# Substitutions in a nanobody against a Vagococcus PTS sugar transporter subunit IIB

Target, PTS sugar transporter subunit IIB from Vagococcus: MYRIMLACAGGMSTSLLATSMRKAGDEMGIEMTVAAMPVGNVAAVREDIDILLIGPQVRYQIEQVKKIYQELPVTVQVIDSLDYGRMLGEKVLKQALETYKLERGRD

Starting nanobody, numbered sequentially along the chain: QVQLQESGGGLVEAGGSLRLSCLGSGLISSILKVGWFRQAPGKEREFVASIDWDTGFANYADSVKGRFTISRDNAKNTVYLQMSSLKPEDTAVYYCAGLDKDAKRVWGQGTQVTVSS

A model of the two together, with the target as the first chain:
């Protein structure tokens, strides 16, 4: 079970990416959730997620995210701007899961 | 293709310090994250720390928090692991690993760290 949060500025692109990721996860047989929120709200979920993906448009807030998440067992990754703009949900999901596995010593 | 090489391992007394280096060569621009792992004899390889190559965001295993610090120098294509307050339980072969943009892992050859009591 992977609990994934997208931290973005909001809007249709975020919803489409989340939908693309859910579809890819279903096709891969992965038990997961994907939700989205504004980056300003990420402190509220810090104990309820495994993976925090930062939208490229809010990458400039990474230092604020570090202050909140640097001591938590949460994988934090900035989404590549081309992958975000092209809604490459499968690629984004695979990167997120492999980063999570790397940081947990899993294959 | 990226190649990684560790250095800086050795023998150190308990309570001492060592700094490990992981030098990257080749297609370094493809790397998203670099991590350190360790494997003691008879044990499974375990995660130690990771750092985001672009942002510098670091993550640590609970067993090393407060004692180890991961850092990177993008200009030198190098990731460091500063180890302090070393314990005999830290004795292991330490490996660096990279995760690239295609979610593929690359491993170094390993460097031995031995902490004597």
């Amino acid at each position: 079970m992977y609990r994934i949060m997208l931290a973005c500025a909001g809007g249709m692109s975020t919803s489409l990416l989340a939908t693309s990721m859910r579809k890819a996860g279903d096709e891969m047989g992965i038990e997961m959730t994907v939700a989205a929120m504004p980056v300003g709200n990420v402190a509220a979920v810090r104990e309820d997620i495994d993976i925090l993906l930062i939208g490229p448009q809010v990458r400039y807030q990474i230092e604020q995210v570090k202050k909140i998440y640097q001591e938590l067992p949460v994988t934090v990754q900035v989404i590549d701007s081309l992958d975000y703009g092209r809604m490459l949900g499968e690629k984004v999901l695979k990167q997120a899961l492999e980063t999570y596995k790397l940081e947990r010593g899993r294959d | 293709q990226v190649q990684l090489q560790e250095s800086g391992g050795g023998l150190v007394e308990a309570g001492g310090s060592l700094r490990l280096s992981c030098l990257g060569s080749g297609l370094i621009s493809s790397i998203l994250k670099v991590g350190w792992f360790r494997q003691a004899p008879g044990k499974e390889r375990e995660f130690v720390a990771s750092i985001d190559w672009d942002t510098g965001f670091a993550n640590y295993a609970d067993s090393v928090k407060g004692r180890f610090t991961i850092s990177r120098d993008n200009a030198k294509n190098t990731v460091y692991l500063q180890m302090s307050s070393l314990k005999p339980e830290d004795t292991a072969v330490y490996y660096c690993a990279g995760l690239d943009k295609d979610a593929k892992r690359v491993w170094g050859q390993g460097t031995q760290v031995t902490v004597s009591s």

All structures and binding outcomes described here are computed predictions, not measurements.

## D52M/A103V

Applied to the starting nanobody, the initial template, D52M/A103V is predicted to be highly detrimental to binding. In CDR2, Met52 trades the aspartate's hydrogen bond to the target's Gln77 for packing. In CDR3, Val103 adds target Gln95 to the alanine's contacts with Lys94 and Glu98. Binder Lys33 also loses its hydrogen bond to the target's Val76 backbone. Neither substitution can be blamed individually.

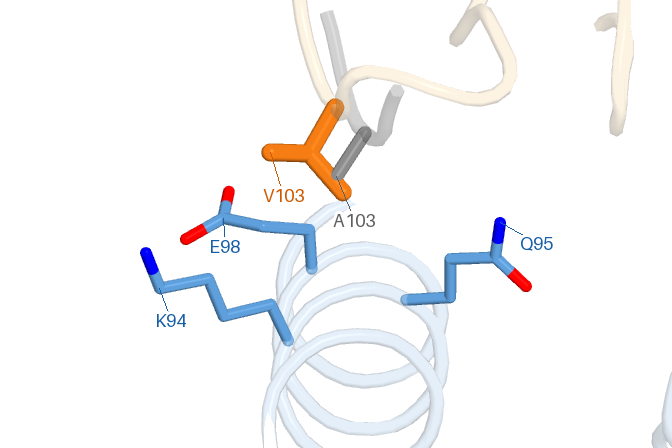
A103V beside target Lys94, Gln95 and Glu98, with the old side chain gray, the new one orange and target residues blue. Here and below, any dashes link polar atoms that lie close in one sampled model; the description keeps to bonds found in a majority of the models.

## S50A/D54E

With S50A/D54E in CDR2, the binder is expected to underperform the template. Glu54 preserves the salt bridge to target Arg59, but Ala50 lacks the hydroxyl that bonded to target Glu103, and binder Asn59 loses its bond to that glutamate too. These losses may explain the decline.

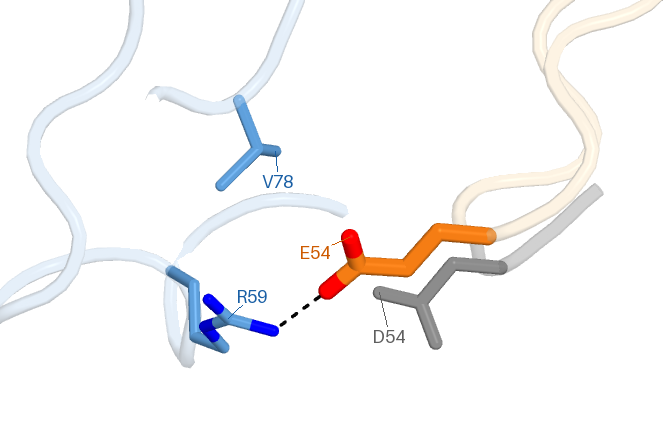
D54E near target Arg59 and Val78.

## F57K

The F57K variant looks like a large step backward in predicted binding, and no reliable binding mode emerges. The CDR2 phenylalanine rests against target Lys66, Tyr69, Gln70 and Val76. Lysine probably cannot replace that broad ring, and would bring positive charge near Lys66.

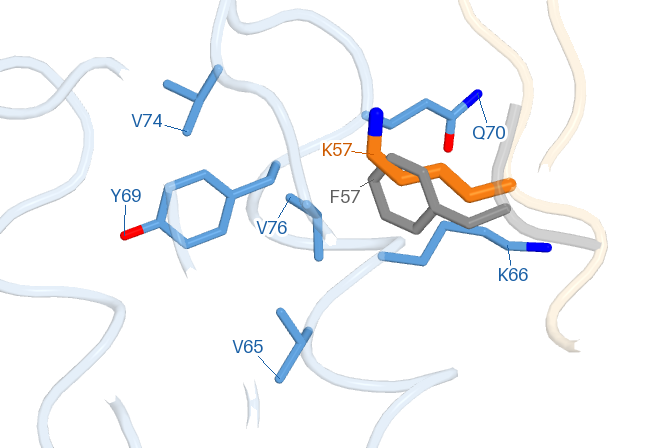
F57K among target Lys66, Tyr69, Gln70 and Val76.

## K33R/D52L

With K33R/D52L, the modelled grip on the target is much poorer. Arg33 in CDR1 keeps the lysine's backbone bond to target Val76, packing on Thr99 and salt bridge to Glu103. It also hydrogen-bonds to Gln77, while Leu52 merely packs against Gln77 and Val78. These contacts do not explain so large a decline.

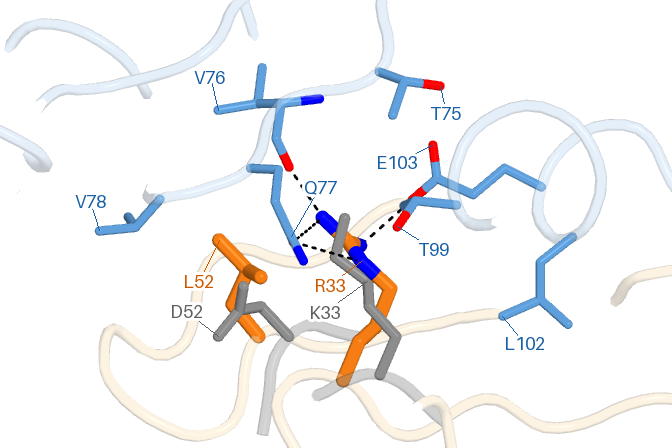
K33R/D52L near target Val76, Gln77, Val78, Thr99 and Glu103.

## L32Y/K33L/D52E/W53R

With L32Y/K33L/D52E/W53R in place, the target is predicted to be engaged far worse than by the template. In the template, Leu32 touches target Gln95, Lys33 and Asp52 make polar contacts, and Trp53 has no consistent partner. The variant cannot be placed with confidence, leaving the cause unresolved.

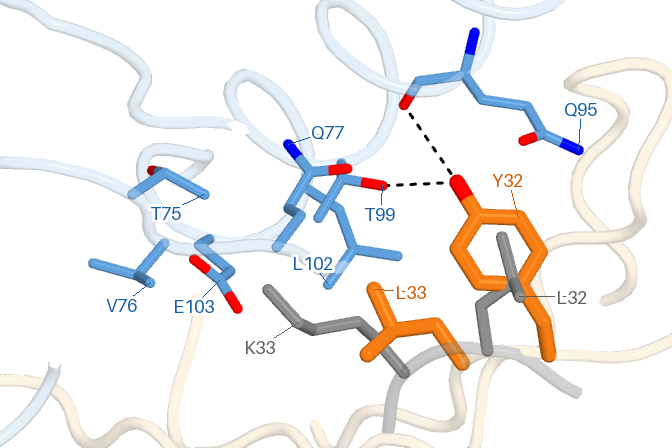
L32Y and K33L near target Val76, Gln95, Thr99 and Glu103.

## D54T/F57L

The binder with D54T/F57L underperforms the template in the prediction. Neutral Thr54 gives up the salt bridge and only grazes target Arg59. Leu57 retains target Lys66 and Val76 but misses Tyr69 and Gln70. Either the lost charge pair or the smaller packing surface could be responsible.

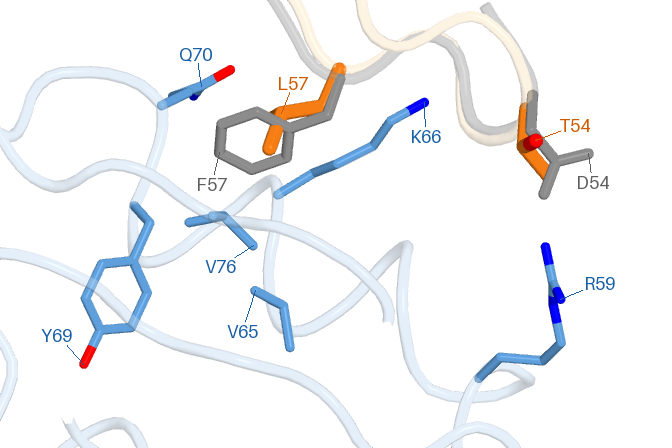
D54T/F57L near target Arg59, Lys66, Tyr69, Gln70 and Val76.

## L32Y/K33S

Applied to CDR1, L32Y/K33S is predicted to be very damaging to binding, with no dependable arrangement of the complex. Tyrosine adds bulk where leucine meets target Gln95, and serine is too short to reproduce the lysine's contacts. Both L32Y variants fare badly, but both also replace Lys33, so the tyrosine's role is uncertain.

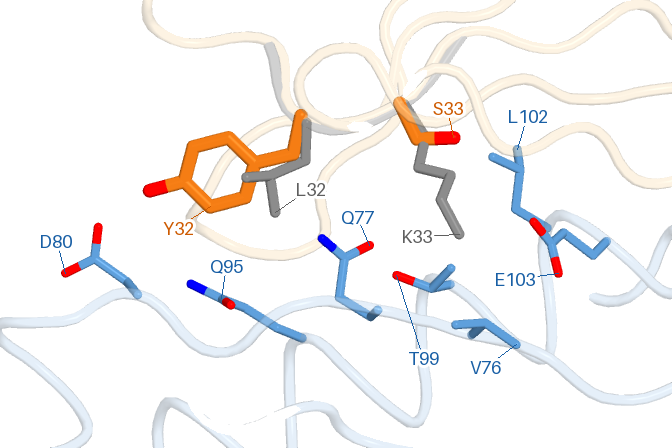
L32Y/K33S laid onto the template's pose, near target Val76, Gln95, Thr99 and Glu103.

## D52N

With D52N in place, the binder is expected to fall short of the template. Asn52 hydrogen-bonds to the target's Val76 backbone instead of Gln77, and binder Lys33 loses its own bond to that backbone. The aspartate's charge may help position the lysine, in which case its value would depend on that neighbor.

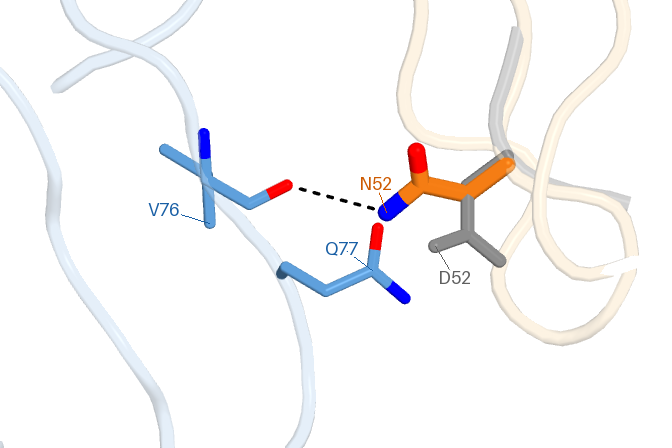
D52N beside target Val76 and Gln77.

## S50K

The S50K variant looks like a severe setback for predicted binding and has no well-defined pose. Lysine might seem a natural partner for target Glu103, but the small serine already packs against it and donates a hydrogen bond. There is probably too little room for a long side chain.

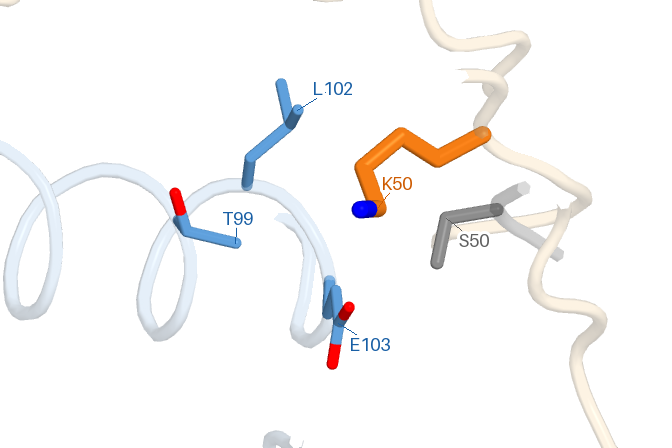
S50K near target Thr99, Leu102 and Glu103.

## N59E

With N59E, the computed grip is far weaker, and the binder finds no convincing position. Asn59 in CDR2 packs against target Glu103 and hydrogen-bonds to it. Glutamate removes the amide donor and would set two negative charges together, a likely source of repulsion.

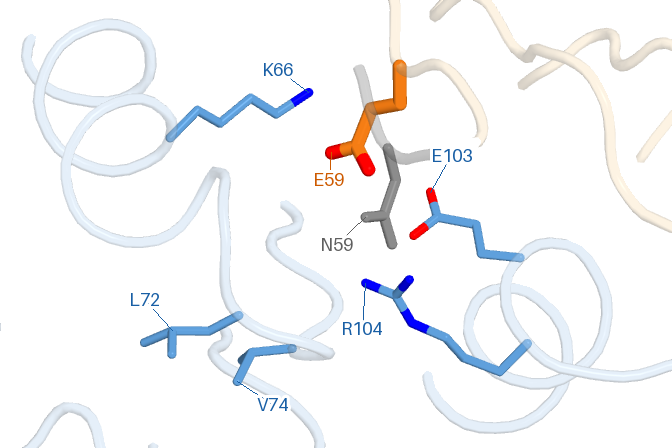
N59E near target Lys66, Val74, Glu103 and Arg104.

## S50K/D52L/F57D/R105W

With S50K/D52L/F57D/R105W in place, predicted engagement is much worse than the template's, and the pose is unresolved. The substitutions remove the template's Ser50 and Asp52 hydrogen bonds, its Phe57 ring and its Arg105, which touches target Leu102, bonds to the Arg106 backbone and pairs with Asp107. S50K is already very costly alone, so little can be inferred about the others.

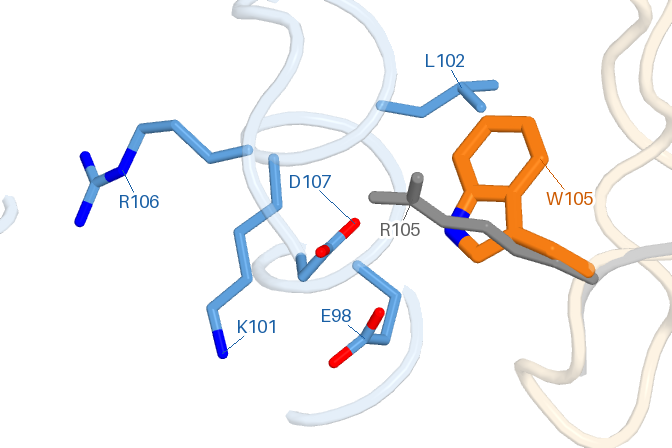
R105W laid onto the template's pose, near target Leu102, Arg106 and Asp107.

## A97F

The binder with A97F is predicted to underperform the template by a wide margin. At the base of CDR3, phenylalanine packs against target Leu102, which alanine only brushes. Binder Lys101 gains a salt bridge to target Asp80, but binder Asp52 loses its bond to Gln77. The ring may be bulky enough to shift the surrounding interface.

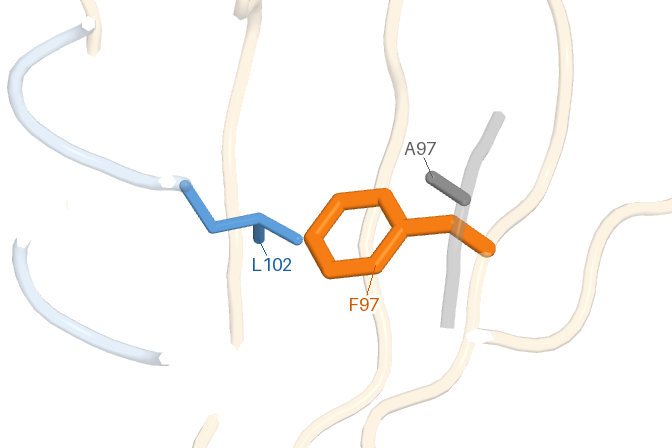
A97F beside target Leu102.

## K33V/D52M

Applied together, K33V/D52M is predicted to benefit binding, and this variant becomes the template. Val33 surrenders the lysine's hydrogen bond and salt bridge, lightly touching target Thr99 and Leu102. Met52 packs against Thr99 in place of the aspartate's bond to Gln77. Binder Lys65 gains a salt bridge to target Glu71, although poorer variants show this too.

Every earlier replacement of Asp52 that left a basic residue at 33 fared worse, including D52M/A103V. Exchanging both charges for nonpolar groups may avoid stranding one at the interface, though neither substitution is tested alone.

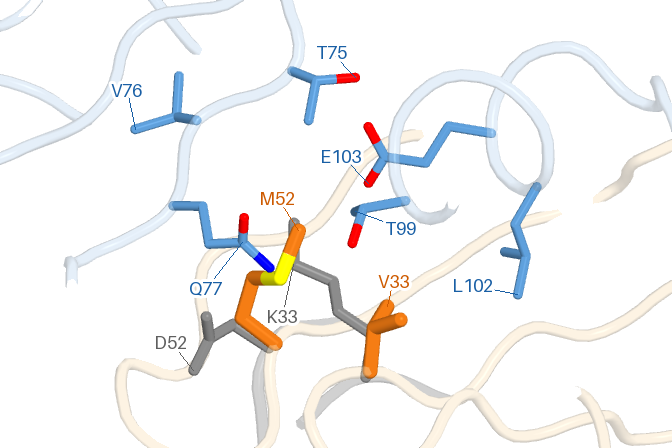
K33V/D52M near target Val76, Gln77, Thr99, Leu102 and Glu103.

## T55I

With T55I in place, the binder is predicted to outbind the template, and the substitution is carried forward. Like threonine, this CDR2 isoleucine touches target Ile62 and bonds through its backbone to Lys66, but it also reaches Val78. A larger, wholly nonpolar side chain appears to suit this aliphatic patch.

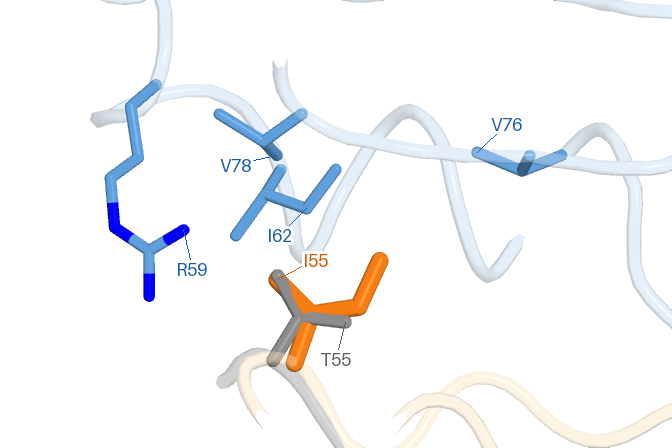
T55I near target Arg59, Ile62, Val76 and Val78.

## W53R/A58S/A103V/K104E

The W53R/A58S/A103V/K104E variant looks like an improvement in predicted binding and becomes the template. Val103 packs against target Lys94, Gln95 and Glu98, whereas alanine in the preceding template meets only Glu98. Ser58 makes a new, glancing contact with target Gln70, and binder positions 53 and 104 lack steady contacts before and after. The wider packing may help, but no substitution is isolated, and A103V also appeared in a much poorer variant.

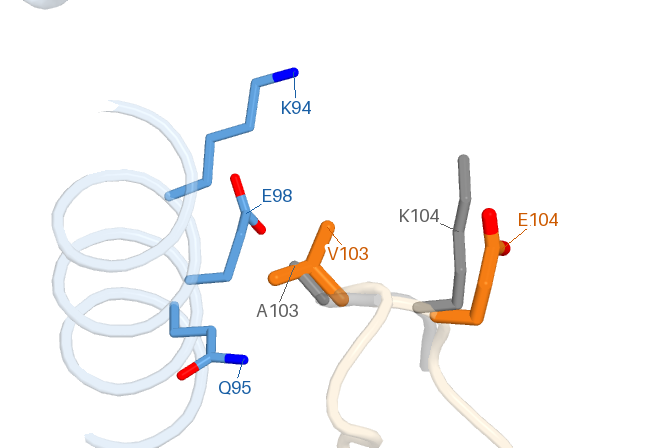
A103V and K104E, with target Lys94, Gln95 and Glu98.

## I55N

With I55N, the modelled grip is far worse, so the template keeps isoleucine. Asn55 retains the contact with target Ile62 and the backbone bond to Lys66, but loses Val76, which Ile55 touches in this template. Binder Ser50 also loses packing against target Glu103, and Asn59 its bond to the Val74 backbone. Together with T55I, this suggests that the patch prefers hydrocarbon to polar groups.

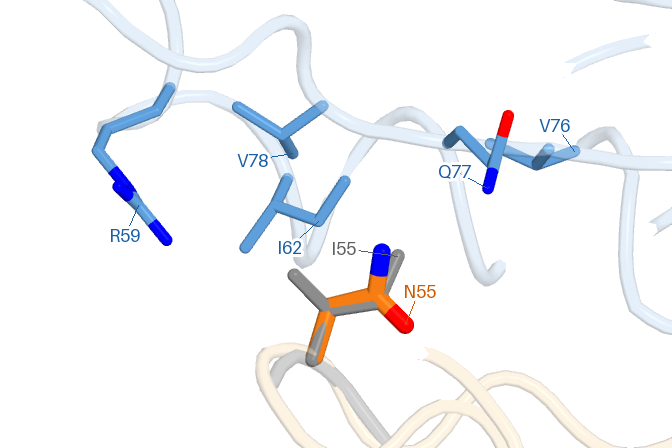
I55N near target Ile62, Val76 and Val78.

## The resulting design

The best design carries K33V/D52M/W53R/T55I/A58S/A103V/K104E. It is predicted to bind far better than the starting nanobody, with a confidently modelled interface.

Its sequence: QVQLQESGGGLVEAGGSLRLSCLGSGLISSILVVGWFRQAPGKEREFVASIMRDIGFSNYADSVKGRFTISRDNAKNTVYLQMSSLKPEDTAVYYCAGLDKDVERVWGQGTQVTVSS

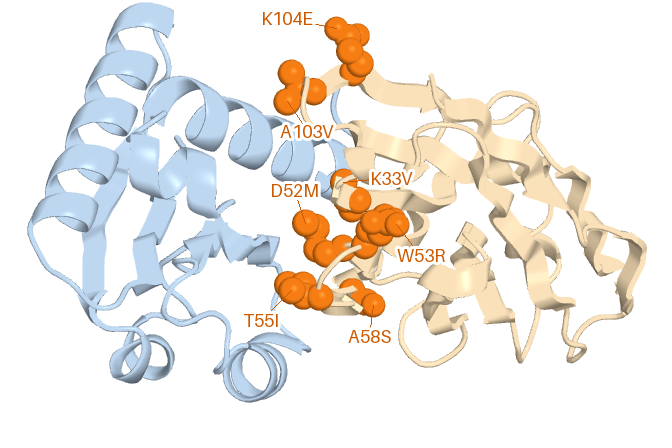
The whole complex, with the target pale blue, the binder pale orange and side chains that differ from the start as orange spheres.

## What the target asks of a binder

The predictions favor nonpolar packing from CDR2: isoleucine at 55 against target Ile62 and Val76, and phenylalanine at 57 across Lys66, Tyr69, Gln70 and Val76. Beside target Glu103, they favor compact, neutral hydrogen-bond donors, the binder's Ser50 and Asn59. Binder Val33 and Met52 are favored as a pair, near target Thr99, Leu102 and Gln77.

The best design also retains salt bridges from Asp54 to target Arg59 and from Arg105 to target Asp107. Its Leu32, Phe37, Phe47, Leu99 and Val103 lie along the target helix spanning Lys94 to Glu103, although their individual contributions are untested.

The predictions disfavor lysine at binder position 50 or 57, glutamate at 59, asparagine at 55, phenylalanine at 97, and removing the charge at 52 while 33 remains basic. An added contact is not enough by itself, as several poorer variants gain one.